A minibinder against a DUF6664 protein

The target is a DUF6664 domain-containing protein from Bacillota, and the sequence used may be just one domain of it. Its site is mostly helical, combining a hydrophobic patch with polar and charged surfaces.

Target sequence: MDDSYCLLPERISEQFSEIDSDIVMDLAAASPEYTELKAQMEELKRQNLVIGALLEGKGELSFTAEEHEALKEFIRLYMRADNMEREHIYFRGHADGFAYLKKIGAFKTE

The starting binder, 69 residues long: GMSPEELIARMRSDHLVRKLRAYKRETGSKNHVEAYRRLREADPETAARMARAFRAYPGPYQRLVDAAQ

Modelled complex:
């Protein structure tokens, strides 16, 4: 654990988009489950171009019954991946808080 | 409790956040503000869609568009 964590209160206030990006990249690097969920979501988009169009915000769309079932599965995978991101952010907040307390000498060394 | 419209807006915002993050990495931009400014010049249609999506589901990336203005 390095000293970069001692700056987190200032970073959260000013650079949350960068912090959010770092957390997501950490999860993608460390979790095969997260990577597989994302791969399944990409495959659904490849097989069902209307899902990508929906996410791009392009106009009015119609779904066939099959495309609608694919969208429901995409949403299920999205929610699972989102839960993992929320958990990672939560645990990262604890780790960053601990690093901060260590930096300012809040812990006894014996 | 999230309406379908709110869920779609959230998913669109997240989808476009990922595109911006990839663009930041691909261009070597130092932060998302610089990445957005570069993207706006290279692909103004996509940048406009990002701005709409981030305003429709406000969060930290909405402030990024305002800062890059």
């Amino acid at each position: 654990m390095d000293d970069s964590y001692c700056l987190l209160p200032e970073r959260i206030s000013e650079q949350f988009s960068e912090i959010d990006s770092d957390i997501v990249m950490d999860l993608a690097a460390a979790s095969p489950e997260y990577t597989e969920l994302k791969a399944q979501m990409e495959e659904l988009k490849r097989q069902n171009l209307v899902i990508g169009a929906l996410l791009e915000g392009k106009g009015e769309l119609s779904f066939t019954a099959e495309e609608h079932e694919a969208l429901k599965e995409f949403i299920r995978l999205y929610m699972r991946a989102d839960n993992m991101e929320r958990e990672h952010i939560y645990f990262r907040g604890h780790a960053d808080g601990f690093a901060y307390l260590k930096k300012i000498g809040a812990f006894k060394t014996e | 409790g999230m309406s379908p419209e709110e869920l779609i807006a959230r998913m669109r915002s997240d989808h476009l956040v990922r595109k911006l993050r990839a663009y930041k990495r691909e261009t070597g931009s130092k932060n998302h503000v610089e990445a957005y400014r570069r993207l706006r010049e290279a692909d103004p249609e996509t940048a406009a869609r990002m701005a709409r999506a981030f305003r429709a589901y406000p969060g930290p990336y909405q402030r990024l568009v305002d800062a890059a203005q």

Every structure and outcome here is a model's prediction, and none comes from experiment.

The binder's first helix lays L7, I8 and M11 against the patch formed by target L54, F74, I75 and Y78. It then runs past target E56, K38 and K45 to reach target E18, D20 and S21. Binder H32, in the second helix, and P60 and Y61, in the fourth, meet the target stretch from F16 to D20. Each round makes a change to the running best, initially this design.

In round 1, R to G at position 49 ranks about the same and is set aside. The arginine reaches from the binder's third helix to form a salt bridge with target E56, while glycine has no lasting contact. Binder Y61 also lets go of target S17. The bridge may be dispensable because binder H15 and K19 also engage E56.

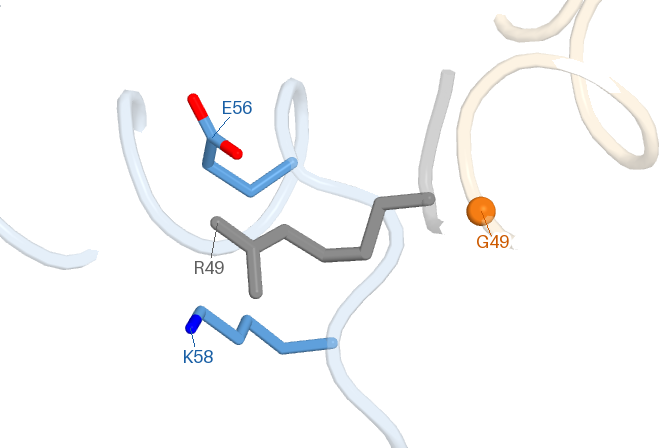
R to G at position 49, with the old side chain in gray, the new in orange, and target E56 and K58 in blue. Here and below, any dashes link polar atoms that lie close in one sampled model; only those that persist from model to model count as bonds in the text.

Round 2, R to M at position 12, leaves the ranking about level and the running best as it was. In the first helix, arginine hydrogen bonds to the backbone of target L54 and lies against L55 and G57. Methionine keeps only the L55 contact, which suggests that nonpolar packing is enough here.

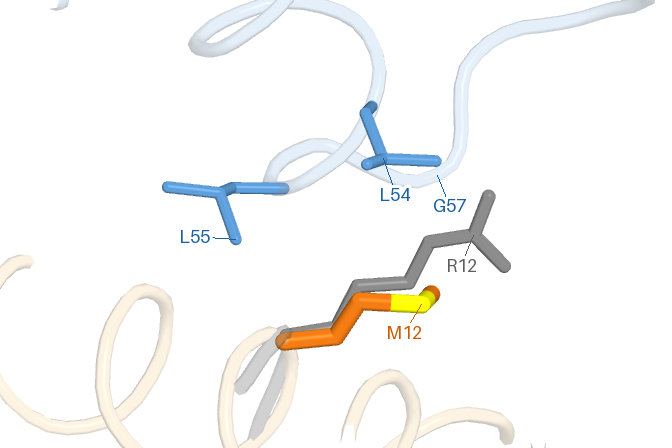
R to M at position 12, beside target L54, L55 and G57.

With R to K at position 10 in round 3, the design is more likely to bind, by the model, and becomes the running best. Both side chains extend from the first helix to hydrogen bond with target Y78 and pair with D82. Arginine also sits near target R86 in this design, whereas lysine does not, so relief of that repulsion may be the benefit.

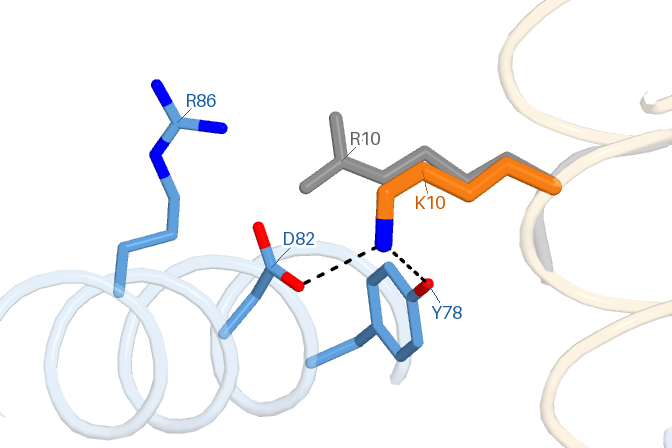
R to K at position 10, with target Y78, D82 and R86.

Round 4 tries H to L at position 32, which ranks much the same and is not kept. Histidine rests against target S17 and E18, hydrogen bonding to E18 through both side chain and backbone. Leucine only grazes them, and hydrogen bonds from binder R21 and Y61 go too. The contacts do not explain why these losses are tolerated.

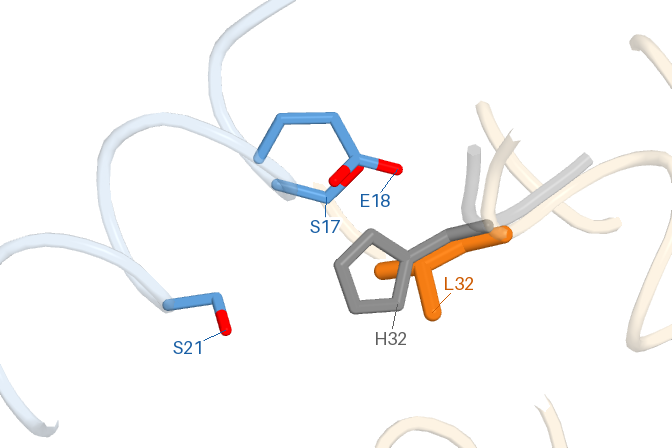
H to L at position 32, near target S17, E18 and S21.

L to M at position 7, in round 5, makes no real difference to the ranking, so leucine stays. Near the start of the first helix, the packing shifts from target I75 to Y78 and M79, apparently an even exchange within the hydrophobic patch.

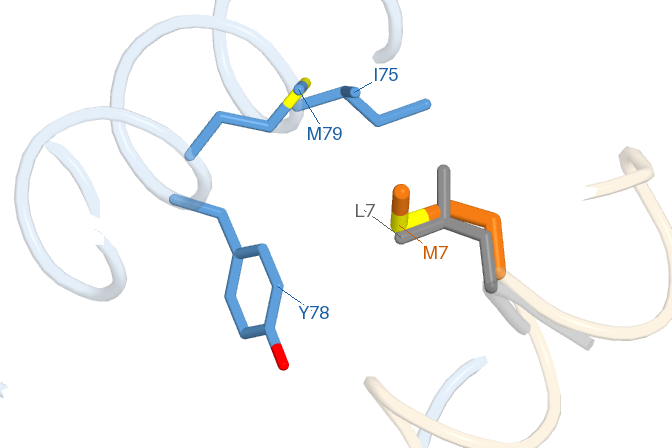
L to M at position 7, with target I75, Y78 and M79.

In round 6, K to R at position 24 is about as likely to bind, by the model, and lysine is retained. Either positive side chain, late in the first helix, forms the salt bridge with target E18, so the chemistry hardly changes.

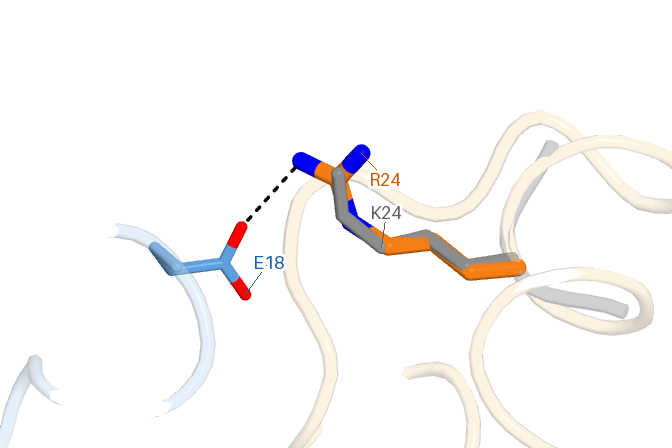
K to R at position 24, beside target E18.

Round 7, K to V at position 10, ranks worse and is dropped. Short, uncharged valine gives up lysine's salt bridge to target D82 and hydrogen bond to Y78, merely brushing the tyrosine. Binder D14 loses its own hydrogen bond to Y78 and trades one acidic neighbour on the target, D82, for another, E85. The loss of this polar network probably accounts for the decline, though valine is also a poor helix former.

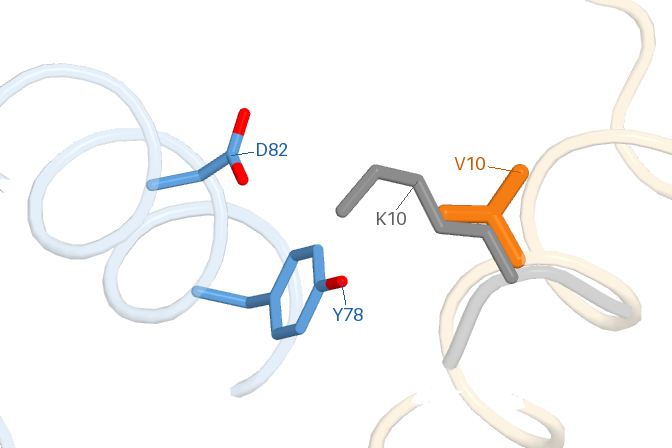
K to V at position 10, with target Y78 and D82.

The ranking holds steady in round 8 with R to A at position 49, which is not carried forward. Alanine loses the packing and salt bridge with target E56, but also removes a positive charge near target K58. These effects may offset each other, or, as glycine also suggested, the position may contribute little.

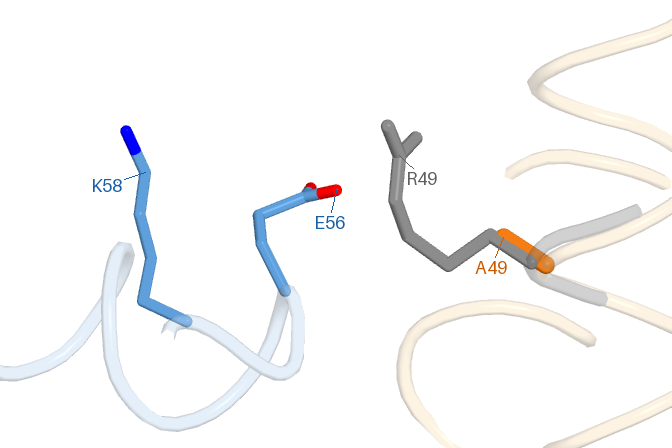
R to A at position 49, near target E56 and K58.

Round 9 brings R to E at position 18, which ranks better and joins the running best. Arginine in this part of the first helix puts a positive charge close to target K38, and glutamate turns that encounter into a salt bridge. It does approach the acidic target E42, but exchanging repulsion for attraction at K38 seems to outweigh that.

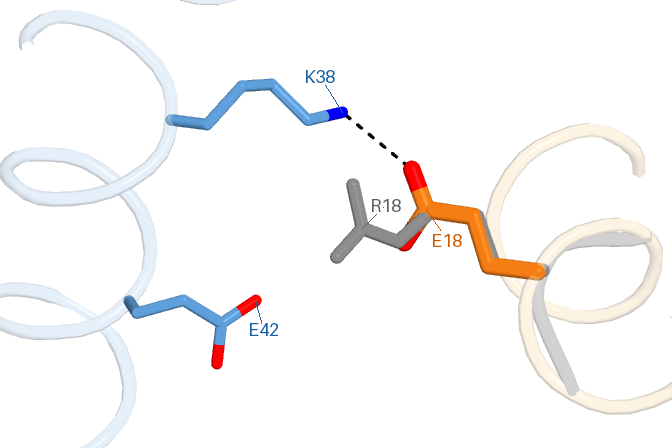
R to E at position 18, with target K38 and E42.

In round 10, L to V at position 64 makes the design more likely to bind, by the model, and is carried forward. Both residues, in the fourth helix, only skim target S17. The differences lie nearby: binder H32 gains hydrogen bonds to target S17 and S21, and binder P60 settles against S17. Perhaps the smaller side chain lets its neighbours seat more closely.

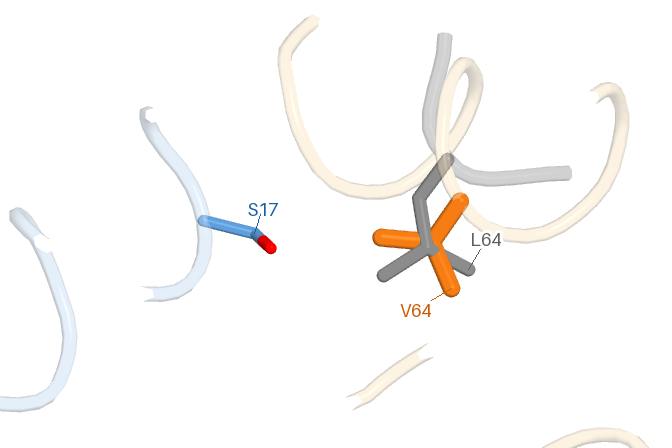
L to V at position 64, beside target S17.

Round 11 makes the reversal K to R at position 10 and ranks about level, so lysine remains. Arginine keeps the bonds to target Y78 and D82 and adds packing against Y78, while binder I8 and M11 lose touch with target L54 and L55, respectively. No close approach to target R86 appears this time, so lysine's earlier advantage may depend on the surrounding design.

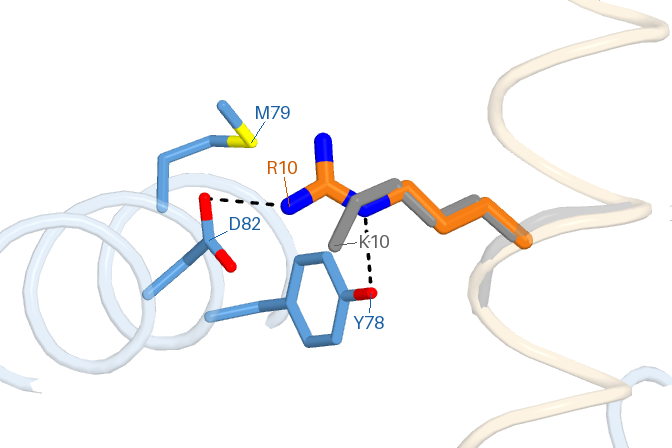
K to R at position 10, with target Y78, M79 and D82.

H to F at position 32, in round 12, ranks neither better nor worse to any real degree, and histidine stays. The phenyl ring covers target S17, E18 and S21 and the backbone hydrogen bond to E18 survives, but the side-chain hydrogen bonds are gone. Binder R21 loses its bridge to target D20 and shifts its packing from S21 and V24 to M25. As with leucine, histidine's polar contacts appear replaceable.

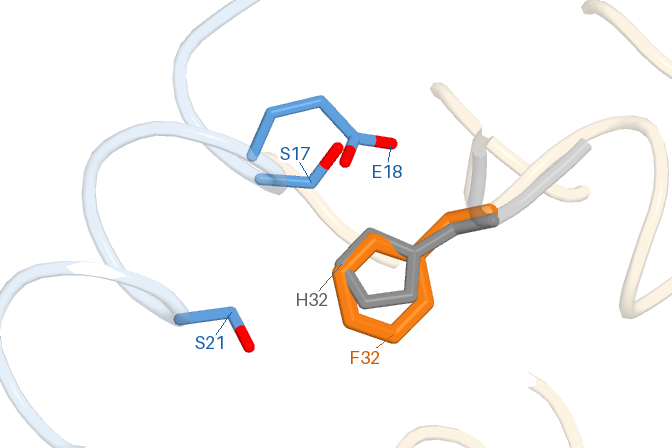
H to F at position 32, near target S17, E18 and S21.

Round 13, R to Q at position 63, is about as likely to bind, by the model, and is left behind. Arginine in the fourth helix hydrogen bonds to the backbone of target S13, which glutamine scarcely reaches. That bond seems to add little.

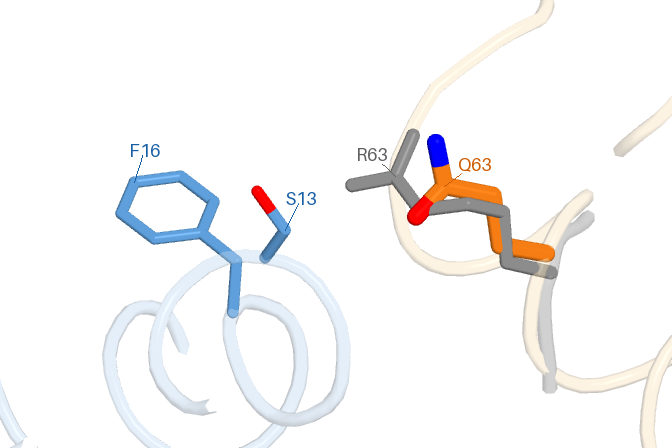
R to Q at position 63, with target S13 and F16.

In round 14, L to E at position 7 leaves the ranking essentially unmoved and is not adopted. Leucine's packing against target I75 gives way to a glancing contact with M79. Binder I8 also leaves target L54, and binder H32 loses its bond to target S21. Tolerance of a charge suggests that position 7 lies at the rim of the hydrophobic patch.

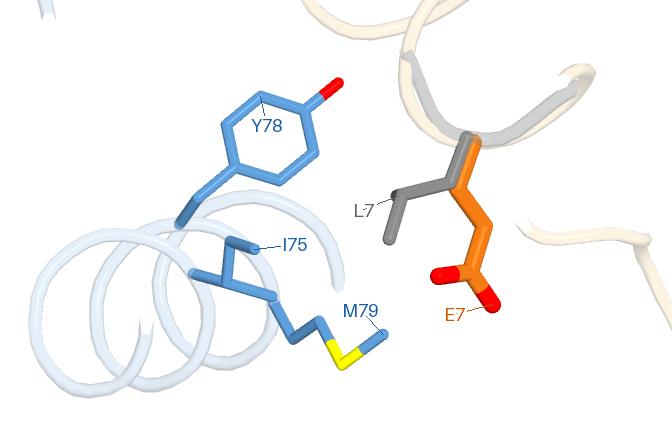
L to E at position 7, beside target I75, Y78 and M79.

Round 15 tries N to R at position 31, and the design is far less likely to bind, by the model, so asparagine stays. It sits in the loop before the second helix, in only faint contact with target E18. Arginine might seem suited to that acid, yet the model cannot place the variant on the target with confidence, leaving no contacts to interpret. Asparagine often shapes loops and caps helices, so a structural role is one possibility.

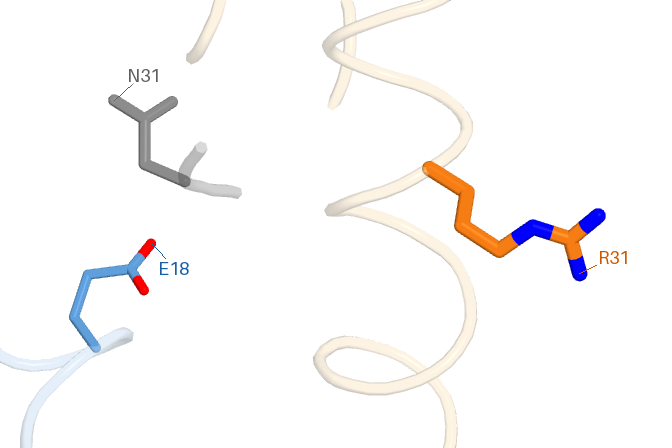
N to R at position 31, with the variant laid onto the earlier design's pose, near target E18.

With R to I at position 12, round 16 ranks on a par with the running best, which stands. Isoleucine lies against target L55 and G57 as arginine does, without the hydrogen bond to the L54 backbone. Like methionine, it suggests that this bond is optional.

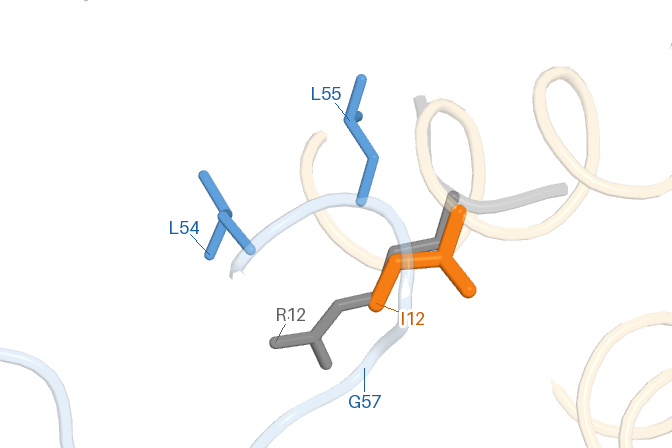
R to I at position 12, with target L54, L55 and G57.

Round 17, R to E at position 21, also ranks about the same and is not kept. From the first helix, glutamate still hydrogen bonds to target S21, but loses arginine's bridge to D20 and its packing against S21 and V24. Binder Y61 loses its bond to S21 as well. Why a charge reversal matters so little here is not evident from the contacts.

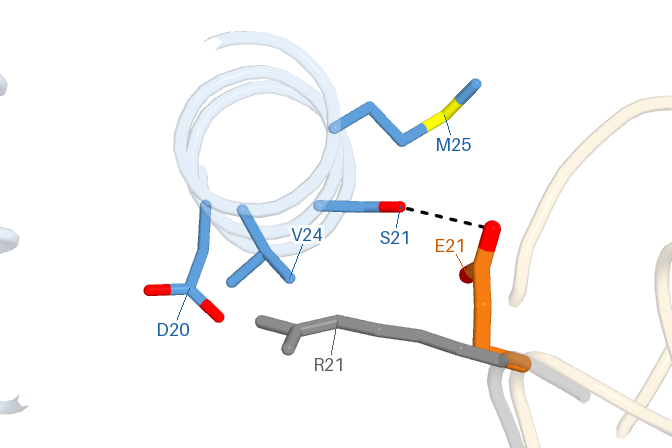
R to E at position 21, near target D20, S21, V24 and M25.

In round 18, L to F at position 16 ranks better and becomes the running best. Leucine in the first helix hardly reaches target E56, whereas the larger ring rests against it. Binder R49 now packs against target K58 despite their like charges, while binder I8 leaves target L54 and binder H32 loses its bond to target S21. Fuller packing around target E56 and K58 plausibly outweighs those costs.

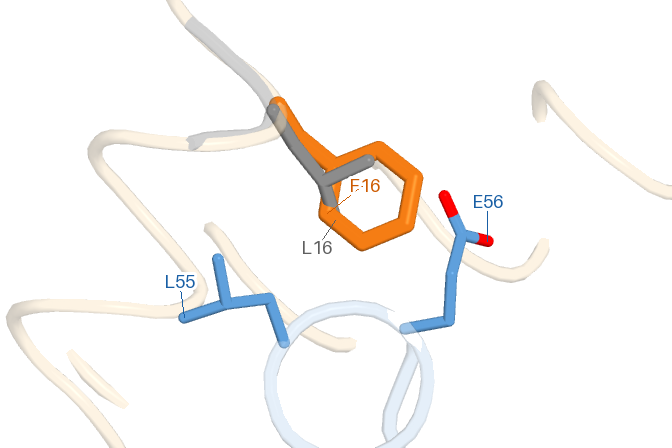
L to F at position 16, beside target L55 and E56.

The best design overall combines R to K at position 10, L to F at position 16, R to E at position 18 and L to V at position 64. It ranks far better than the start, and its interface is predicted with confidence.

Final sequence: GMSPEELIAKMRSDHFVEKLRAYKRETGSKNHVEAYRRLREADPETAARMARAFRAYPGPYQRVVDAAQ

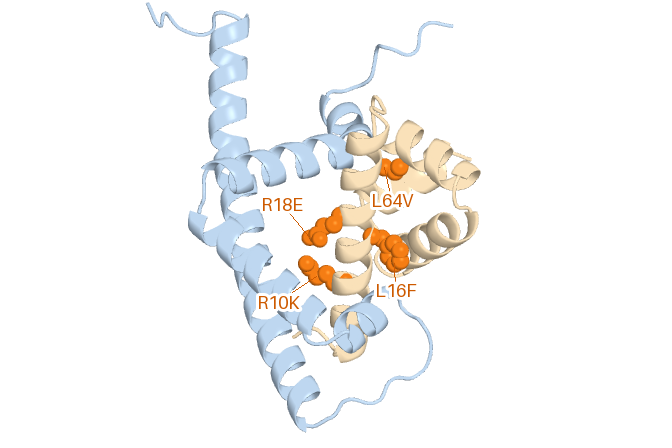
The whole final complex, with the target in pale blue, the binder in pale orange, and side chains that differ from the start as orange spheres.

The predictions favor a binder whose first helix carries most of the interface. Position 10 does best with a long, positive side chain that reaches target Y78 and D82 while staying clear of R86. An acid is favored at position 18, opposite target K38, and a phenyl ring at position 16, against target E56. In the fourth helix, valine is preferred to leucine at position 64, probably for indirect reasons. Binder M11 on the hydrophobic patch, D14 at target Y78, H15 and K19 at target E56, and P60 and Y61 around target S17 complete the main contacts, though none was varied, so their importance is inferred from structure alone.

Binder positions 7, 12, 21, 24, 32, 49 and 63 tolerate the substitutions tried, taken one at a time. What the predictions argue against is a short nonpolar residue like valine at position 10, a positive charge at position 18, and arginine in place of the loop asparagine at position 31.